# Tuning a nanobody against chorismate mutase

The target was a bacterial chorismate mutase: MLFGIRGATTVVANTQEQILAETKKLLQALFTANGIDIASPEHTLVSIIFTTTPDLNAEFPAKAARLLGLTQVPLLGCVETAVPHGLSLCIRVLIHAYLPEGTKVKHIYLNEAAQLRPDWQA

The starting nanobody, numbered sequentially rather than by an antibody scheme, was: EVQLVESGGGVVQPGGSLRLSCAASGFTLSKRASYWYRQAAGIERELIASIWSNGETGYVDSVKGRFTISRDNSENTMYLQMNSLRAEDTGLYYCAAFEPGTGDDDYGEHYWGQGTLVTVSS

Predicted starting complex, target first:
Amino acid sequence: MLFGIRGATTVVANTQEQILAETKKLLQALFTANGIDIASPEHTLVSIIFTTTPDLNAEFPAKAARLLGLTQVPLLGCVETAVPHGLSLCIRVLIHAYLPEGTKVKHIYLNEAAQLRPDWQA
Amino acid sequence: EVQLVESGGGVVQPGGSLRLSCAASGFTLSKRASYWYRQAAGIERELIASIWSNGETGYVDSVKGRFTISRDNSENTMYLQMNSLRAEDTGLYYCAAFEPGTGDDDYGEHYWGQGTLVTVSS
Repeated sequence: MLFGIRGATTVVANTQEQILAETKKLLQALFTANGIDIASPEHTLVSIIFTTTPDLNAEFPAKAARLLGLTQVPLLGCVETAVPHGLSLCIRVLIHAYLPEGTKVKHIYLNEAAQLRPDWQA
Repeated sequence: EVQLVESGGGVVQPGGSLRLSCAASGFTLSKRASYWYRQAAGIERELIASIWSNGETGYVDSVKGRFTISRDNSENTMYLQMNSLRAEDTGLYYCAAFEPGTGDDDYGEHYWGQGTLVTVSS
């Protein structure tokens, strides 16, 4: 059955190292929490969409997925609307994946992004 | 009433030091992600340092090792210690704090100070 899985995190600074490290942590947490085995992803992972707040331009978050070995999964990166009041230094993801029927999807919000959805606390 | 007030700006020689203060009233600063931004003439405002609610800190490469963000929770005040100042550090320095939205899964808002001017010149 096809599911949408949400995640978000923040970095402490707009650097390549921070963007890659925190995106990797977020993806690994999402895969672990939802039972996704990335060794054979082509039958489970349909797509991953990444967004960043406009203050993040030091690296593409999707590169973290490629470094995890997701070279055949469609990946798309976008910049978010420059809303001046929004959370700074934020990376958001949307995963589309096939999971067993009846699965309760686990959305993962890390770092300062955890304050966005306290009802989805992981 | 929510307020952020910066102070400590001034004129300093290259290689000198300044400490900026950001006093918060109307909310608890330690419960928020908080930031220092700077804006040089003709350039967009740049986030340069962050301190998260858990006390974790981060810096852009141009200031790392020279600037230190800190927080005094008893005074509800955030600081930026600026050492080894350079001409390119000249600008208007702003503090900001993030207020999470209730029931909004991706948004909140920033509170902003009005800025304090730092001039590095011989």

Every structure and change in binding described here was predicted by computation, not measured.

## Trial 1: W52D/F98L

Predicted engagement of the target by the W52D/F98L variant intensified. In the binder's CDR2, Trp52 had spread across target Thr10, Val11, Val12, Asn111 and Glu112. Asp52 kept only Val12 and Glu112, despite sharing the latter's negative charge. In CDR3, Phe98 had met target Gly86, Leu87 and Leu116, whereas Leu98 met Leu87, Glu112 and Gln115.

Binder Glu56, Pro100 and Asp105 lost packing, but backbone hydrogen bonds appeared from binder Lys31 and Gly101 to target Gln115, and from binder Ala33 to target Glu112. Smaller side chains may have let the loops settle closer, though neither substitution was tested alone. This variant became the parent sequence.

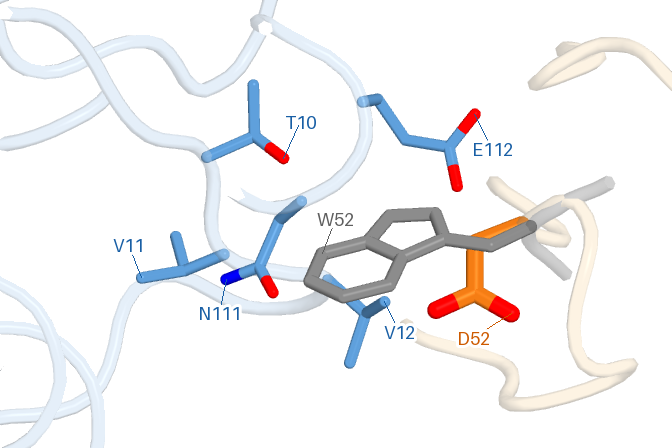
W52D beside target Thr10, Val11, Val12, Asn111 and Glu112, with the old side chain gray, the new one orange and target residues blue. The close-ups each come from a single predicted structure, whose polar contacts are dashed; the text follows the consensus of the predictions, so the two can differ.

## Trial 2: D52I/L98G/E109P

Consider D52I/L98G/E109P. Relative to the parent sequence, predicted affinity fell sharply, and no reliable binding pose emerged. Glycine removed the side chain that had rested against target Leu87, proline constrained CDR3 beside target His85, and isoleucine put a branched hydrocarbon near target Glu112. Any of these could have been responsible, and none was kept.

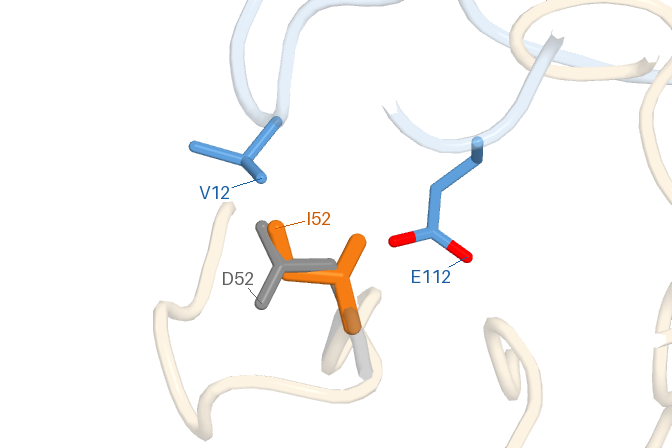
D52I laid onto the parent's pose, with target Val12 and Glu112.

## Trial 3: R32K/E109R

Once R32K/E109R was made, the modelled interaction was severely undermined, leaving the binder's placement uncertain. In the parent sequence, CDR1 Arg32 had hydrogen-bonded to target Gln115, and Glu109 had leaned on target His85. Lysine's shorter reach or the charge reversal at 109 might have disturbed these contacts. The parent sequence stood.

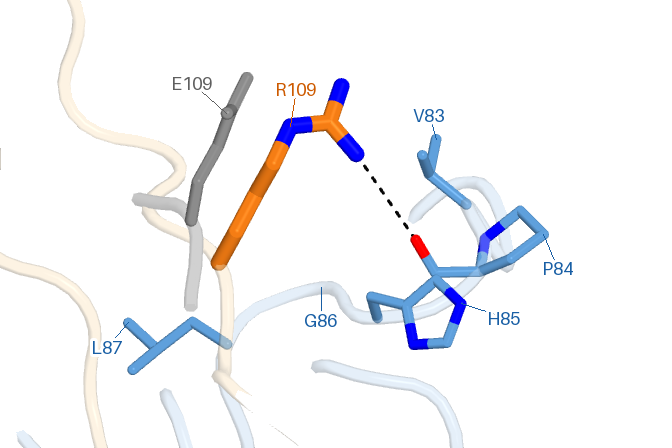
E109R with the target loop from Val83 to Leu87.

## Trial 4: E109Y

Under E109Y, predicted binding was essentially unaffected. Glutamate's packing against target His85 gave way to glancing tyrosine contacts with target Val83, His85, Gly86 and Leu87. Binder position 109 therefore seemed not to require a negative charge. The substitution was not adopted in this trial.

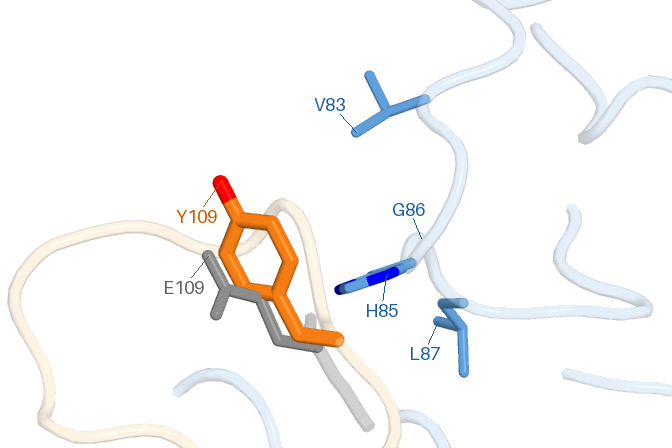
E109Y beside target Val83, His85, Gly86 and Leu87.

## Trial 5: T102F/E109D

Computed engagement by the T102F/E109D variant waned steeply, with no dependable model of the complex. In CDR3, Thr102 had lacked any stable target contact, while Glu109 had lain against target His85. Phenylalanine may have altered the loop's shape, or the shorter aspartate may have fitted poorly. Both were discarded.

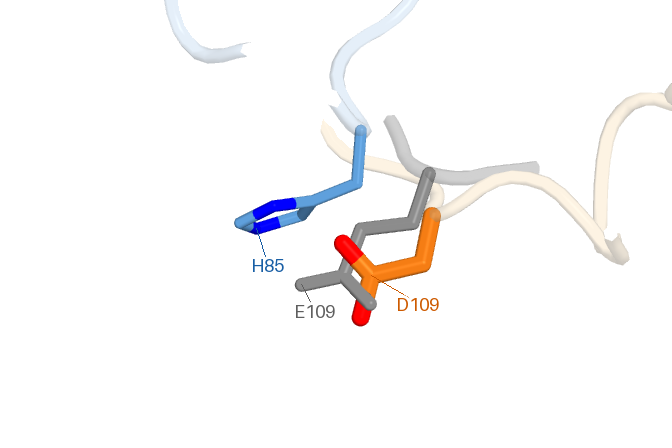
E109D laid onto the parent's pose, with target His85.

## Trial 6: S50I/G108Y

With S50I/G108Y, expected affinity dropped far below that of the parent sequence, and the binder could not be placed reliably. Binder Ser50 had hydrogen-bonded to the backbone of target Val12, and binder Gly108 had shared a main-chain hydrogen bond with target Leu87. Isoleucine lacks serine's hydroxyl, and tyrosine allows fewer backbone conformations than glycine, so either bond could have suffered. The parent sequence was retained.

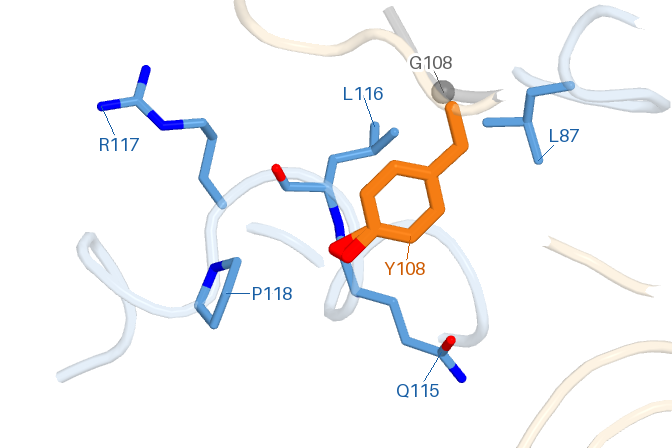
G108Y with target Leu87 and Gln115 through Pro118.

## Trial 7: E56F/T57L

Once E56F/T57L was introduced, the predicted interaction was greatly weakened, and no convincing pose was found. Both original CDR2 residues had only grazed target Val12, so their contacts did not explain the loss. The hydrophobic pair was dropped.

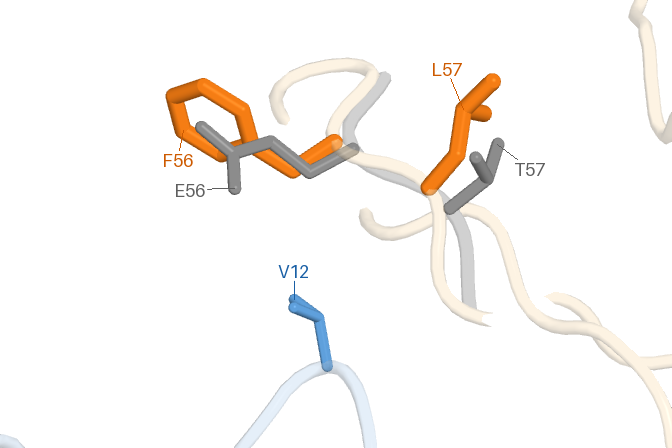
E56F/T57L near target Val12.

## Trial 8: H110N

Under H110N, predicted binding was far better. Like the histidine, Asn110 in CDR3 hydrogen-bonded to the backbones of target His85 and Gly86, but it traded packing against target Leu87 for a hydrogen bond to Ser88. The compact amide plausibly matched this loop's polar groups better than the ring had. This variant became the parent sequence.

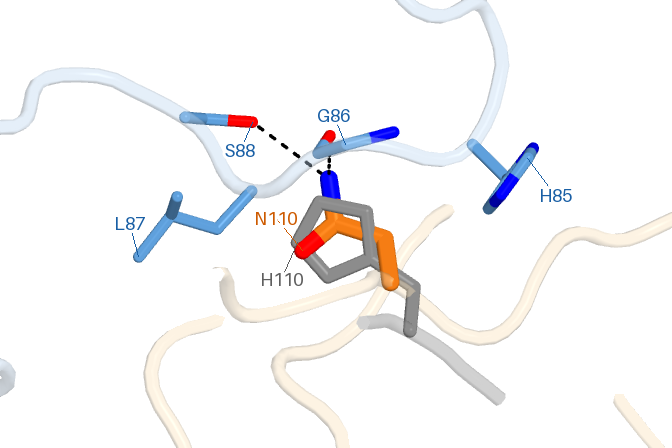
H110N with target His85, Gly86, Leu87 and Ser88.

## Trial 9: E56Y

Modelled engagement of the target by the E56Y variant waned. Tyrosine, like glutamate before it, merely brushed target Val12. The ring gained no real packing, and the contacts offered no clear reason for the decline. Glu56 stayed in the parent sequence.

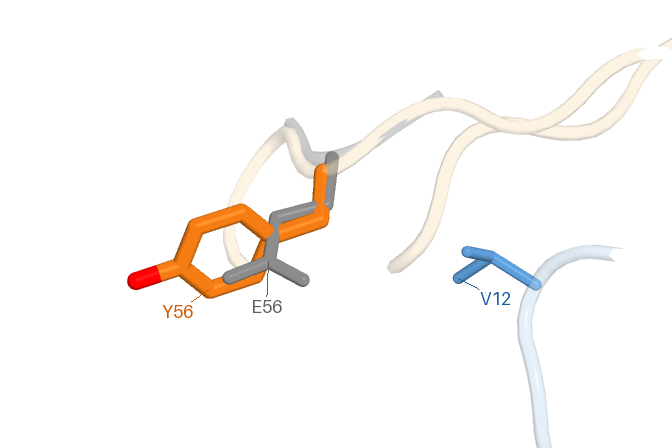
E56Y beside target Val12.

## Trial 10: S50L

Consider S50L. Predicted affinity was much lower than for the parent sequence. Leucine nestled against target Val12 and Leu89 but forfeited serine's hydrogen bond to the Val12 backbone. Target Ser88 also lost its packing with binder Tyr35 and its hydrogen bond with binder Asn110. Added hydrophobic contact apparently could not repay the missing bond and the disturbance nearby, and Ser50 was kept.

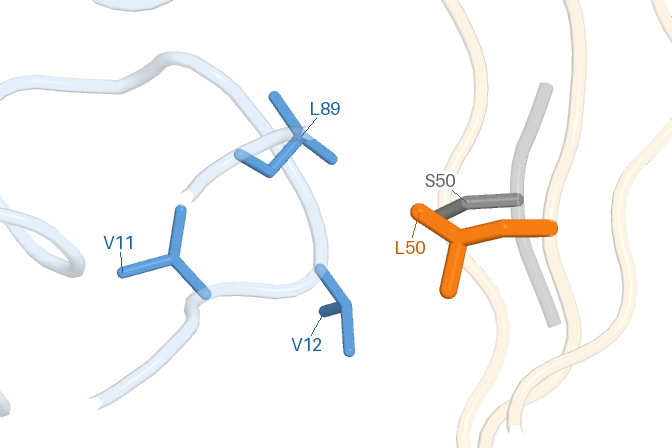
S50L with target Val11, Val12 and Leu89.

## Trial 11: A33N/D52V/D106I

Once A33N/D52V/D106I was made, the computed interaction was badly undermined, with no trustworthy pose. Binder Asp106 had formed a salt bridge with target Arg6, hydrogen-bonded with target Arg92 and Tyr109, and rested against target Tyr109 and Arg117. Isoleucine was probably ill suited to that basic patch. However, binder Ala33 and Asp52 had both touched target Glu112, so their replacement could also have mattered. All three substitutions were rejected.

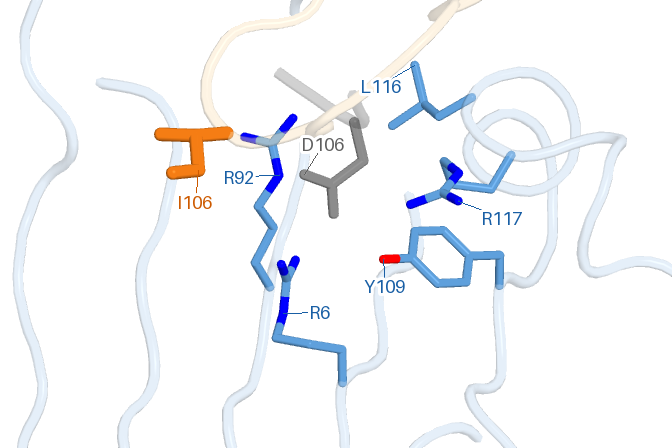
D106I laid onto the parent's pose, with target Arg6, Arg92, Tyr109, Leu116 and Arg117.

## Trial 12: Y35T/D52W/G58H

Under Y35T/D52W/G58H, predicted binding was far worse, and the binder shifted. Thr35 gave up tyrosine's packing against target Ser88 and Leu89 and only skimmed Glu112, while His58 lost glycine's faint contact with target Val12 and Ala13. Trp52 left target Val12, lying against Asn111, Glu112 and Gln115 and hydrogen-bonding to Glu112.

Framework residues Glu44 and Leu47 gained hydrogen bonds to target Asn14 and Val12, respectively, but the backbone bonds from binder Lys31 and Ala33 disappeared. The new contacts seemed a poor exchange for the old, and the parent sequence remained.

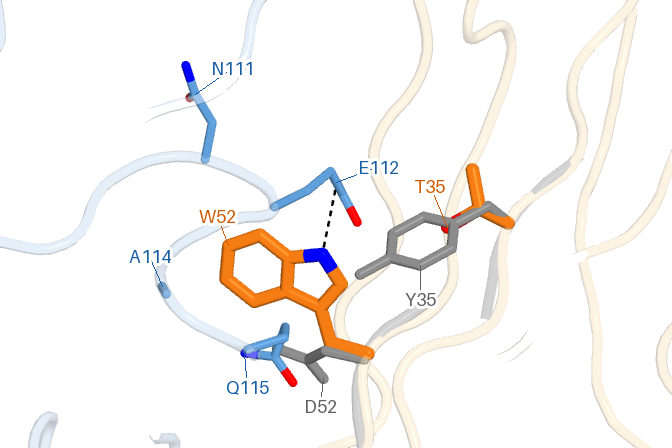
Y35T/D52W, with the old binder laid onto the new pose beside target Asn111, Glu112, Ala114 and Gln115.

## Trial 13: D52W/L98F

Predicted engagement by the D52W/L98F variant, which restored both starting aromatics, waned sharply. Trp52 regained its broad footprint around target Val12 and Glu112, and Phe98 touched target Leu87 and Leu116 instead of Leu87 and Glu112. Meanwhile, binder Asp106 lost its packing with target Arg117, and binder Gly108 its main-chain bond with target Leu87. As in trial 1, bulk at this pair appeared to cost backbone bonding elsewhere. The smaller residues stayed.

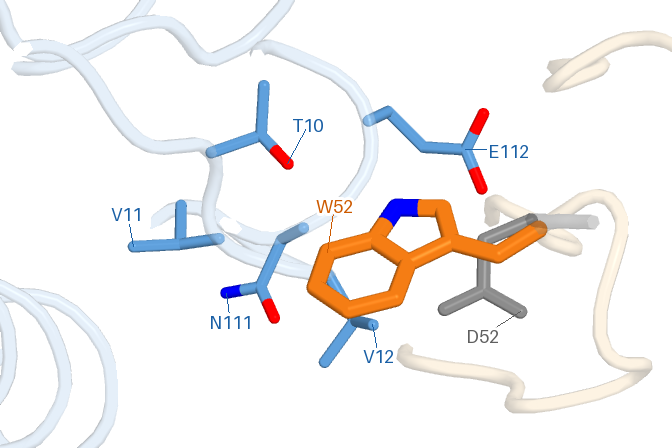
D52W with target Thr10, Val11, Val12, Asn111 and Glu112.

## Trial 14: K31L/S50N/D52N

For K31L/S50N/D52N, expected affinity was lowered relative to the parent sequence. Leu31 preserved the backbone bond to target Gln115. Asn50 still bonded to target Val12 and added packing with Leu89, and Asn52 kept aspartate's packing without the like charge beside target Glu112.

Binder Tyr107 gained contacts with target Leu87 and Arg92. However, target Glu112 lost its bond to binder Ala33 and its packing with binder Leu98, and binder Asp106 slipped off target Arg117. These indirect losses may have outweighed the gains. The variant was set aside.

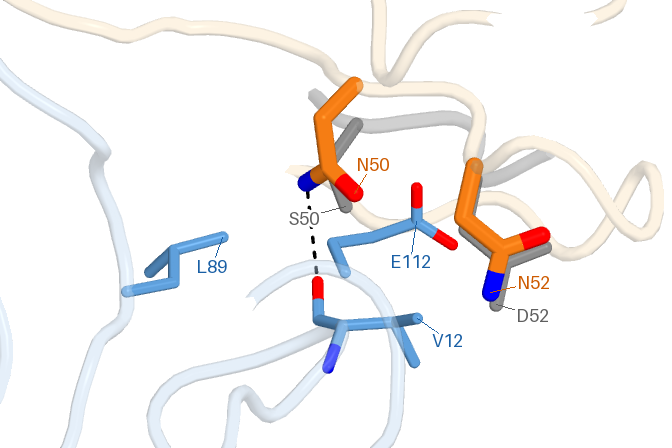
S50N/D52N with target Val12, Leu89 and Glu112.

## Trial 15: N54K/E99R/E109Y

Once N54K/E99R/E109Y was made, the predicted interaction was strengthened. In CDR2, Lys54 just reached target Asn111, where asparagine had made no lasting contact. CDR3 position 99 had no stable partner before or after. Binder Tyr109 replaced packing against target His85 with light contacts along Val83 to Leu87.

These contacts did not explain the gain. E109Y alone had been neutral in an earlier parent sequence, hinting that the other substitutions or the combination mattered. All three were carried forward.

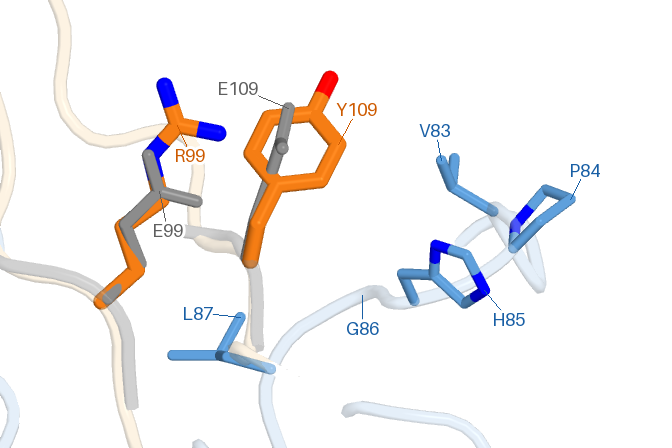
E99R/E109Y with the target loop from Val83 to Leu87.

## What the target wanted from a binder

The best design carried W52D/N54K/F98L/E99R/E109Y/H110N and was predicted to bind far better than the start, with a confidently modelled interface. Its sequence was: EVQLVESGGGVVQPGGSLRLSCAASGFTLSKRASYWYRQAAGIERELIASIDSKGETGYVDSVKGRFTISRDNSENTMYLQMNSLRAEDTGLYYCAALRPGTGDDDYGYNYWGQGTLVTVSS

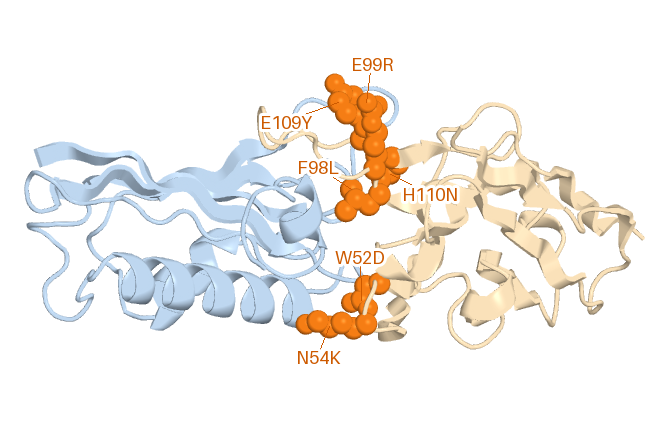
The final complex, with the target pale blue, the binder pale orange and side chains that differ from the start as orange spheres.

The predictions favored compact residues and hydrogen bonds involving the backbone. Along the target's His85 to Leu89 loop, the clearest preference was for asparagine at binder position 110, accompanied by binder Gly108, Tyr35, Tyr37, Leu47 and Trp112. The favored models also kept a small hydrogen-bonding serine at 50 for target Val12 and an acidic Asp106 facing target Arg6, although the latter was never changed alone.

At binder positions 52 and 98, the predictions preferred aspartate and leucine, as a pair, to large aromatics. That pairing went with backbone bonds from binder Lys31, Ala33 and Gly101 to the target's Glu112 and Gln115 helix, which binder Ser53 also held. Binder position 109 accepted glutamate or tyrosine.

The predictions disfavored leucine at 50 and tyrosine at 56. Less decisively, they argued against replacing binder Tyr35, Asp106 or Gly108, and against proline, arginine or aspartate at 109, all of which were tried only alongside other substitutions.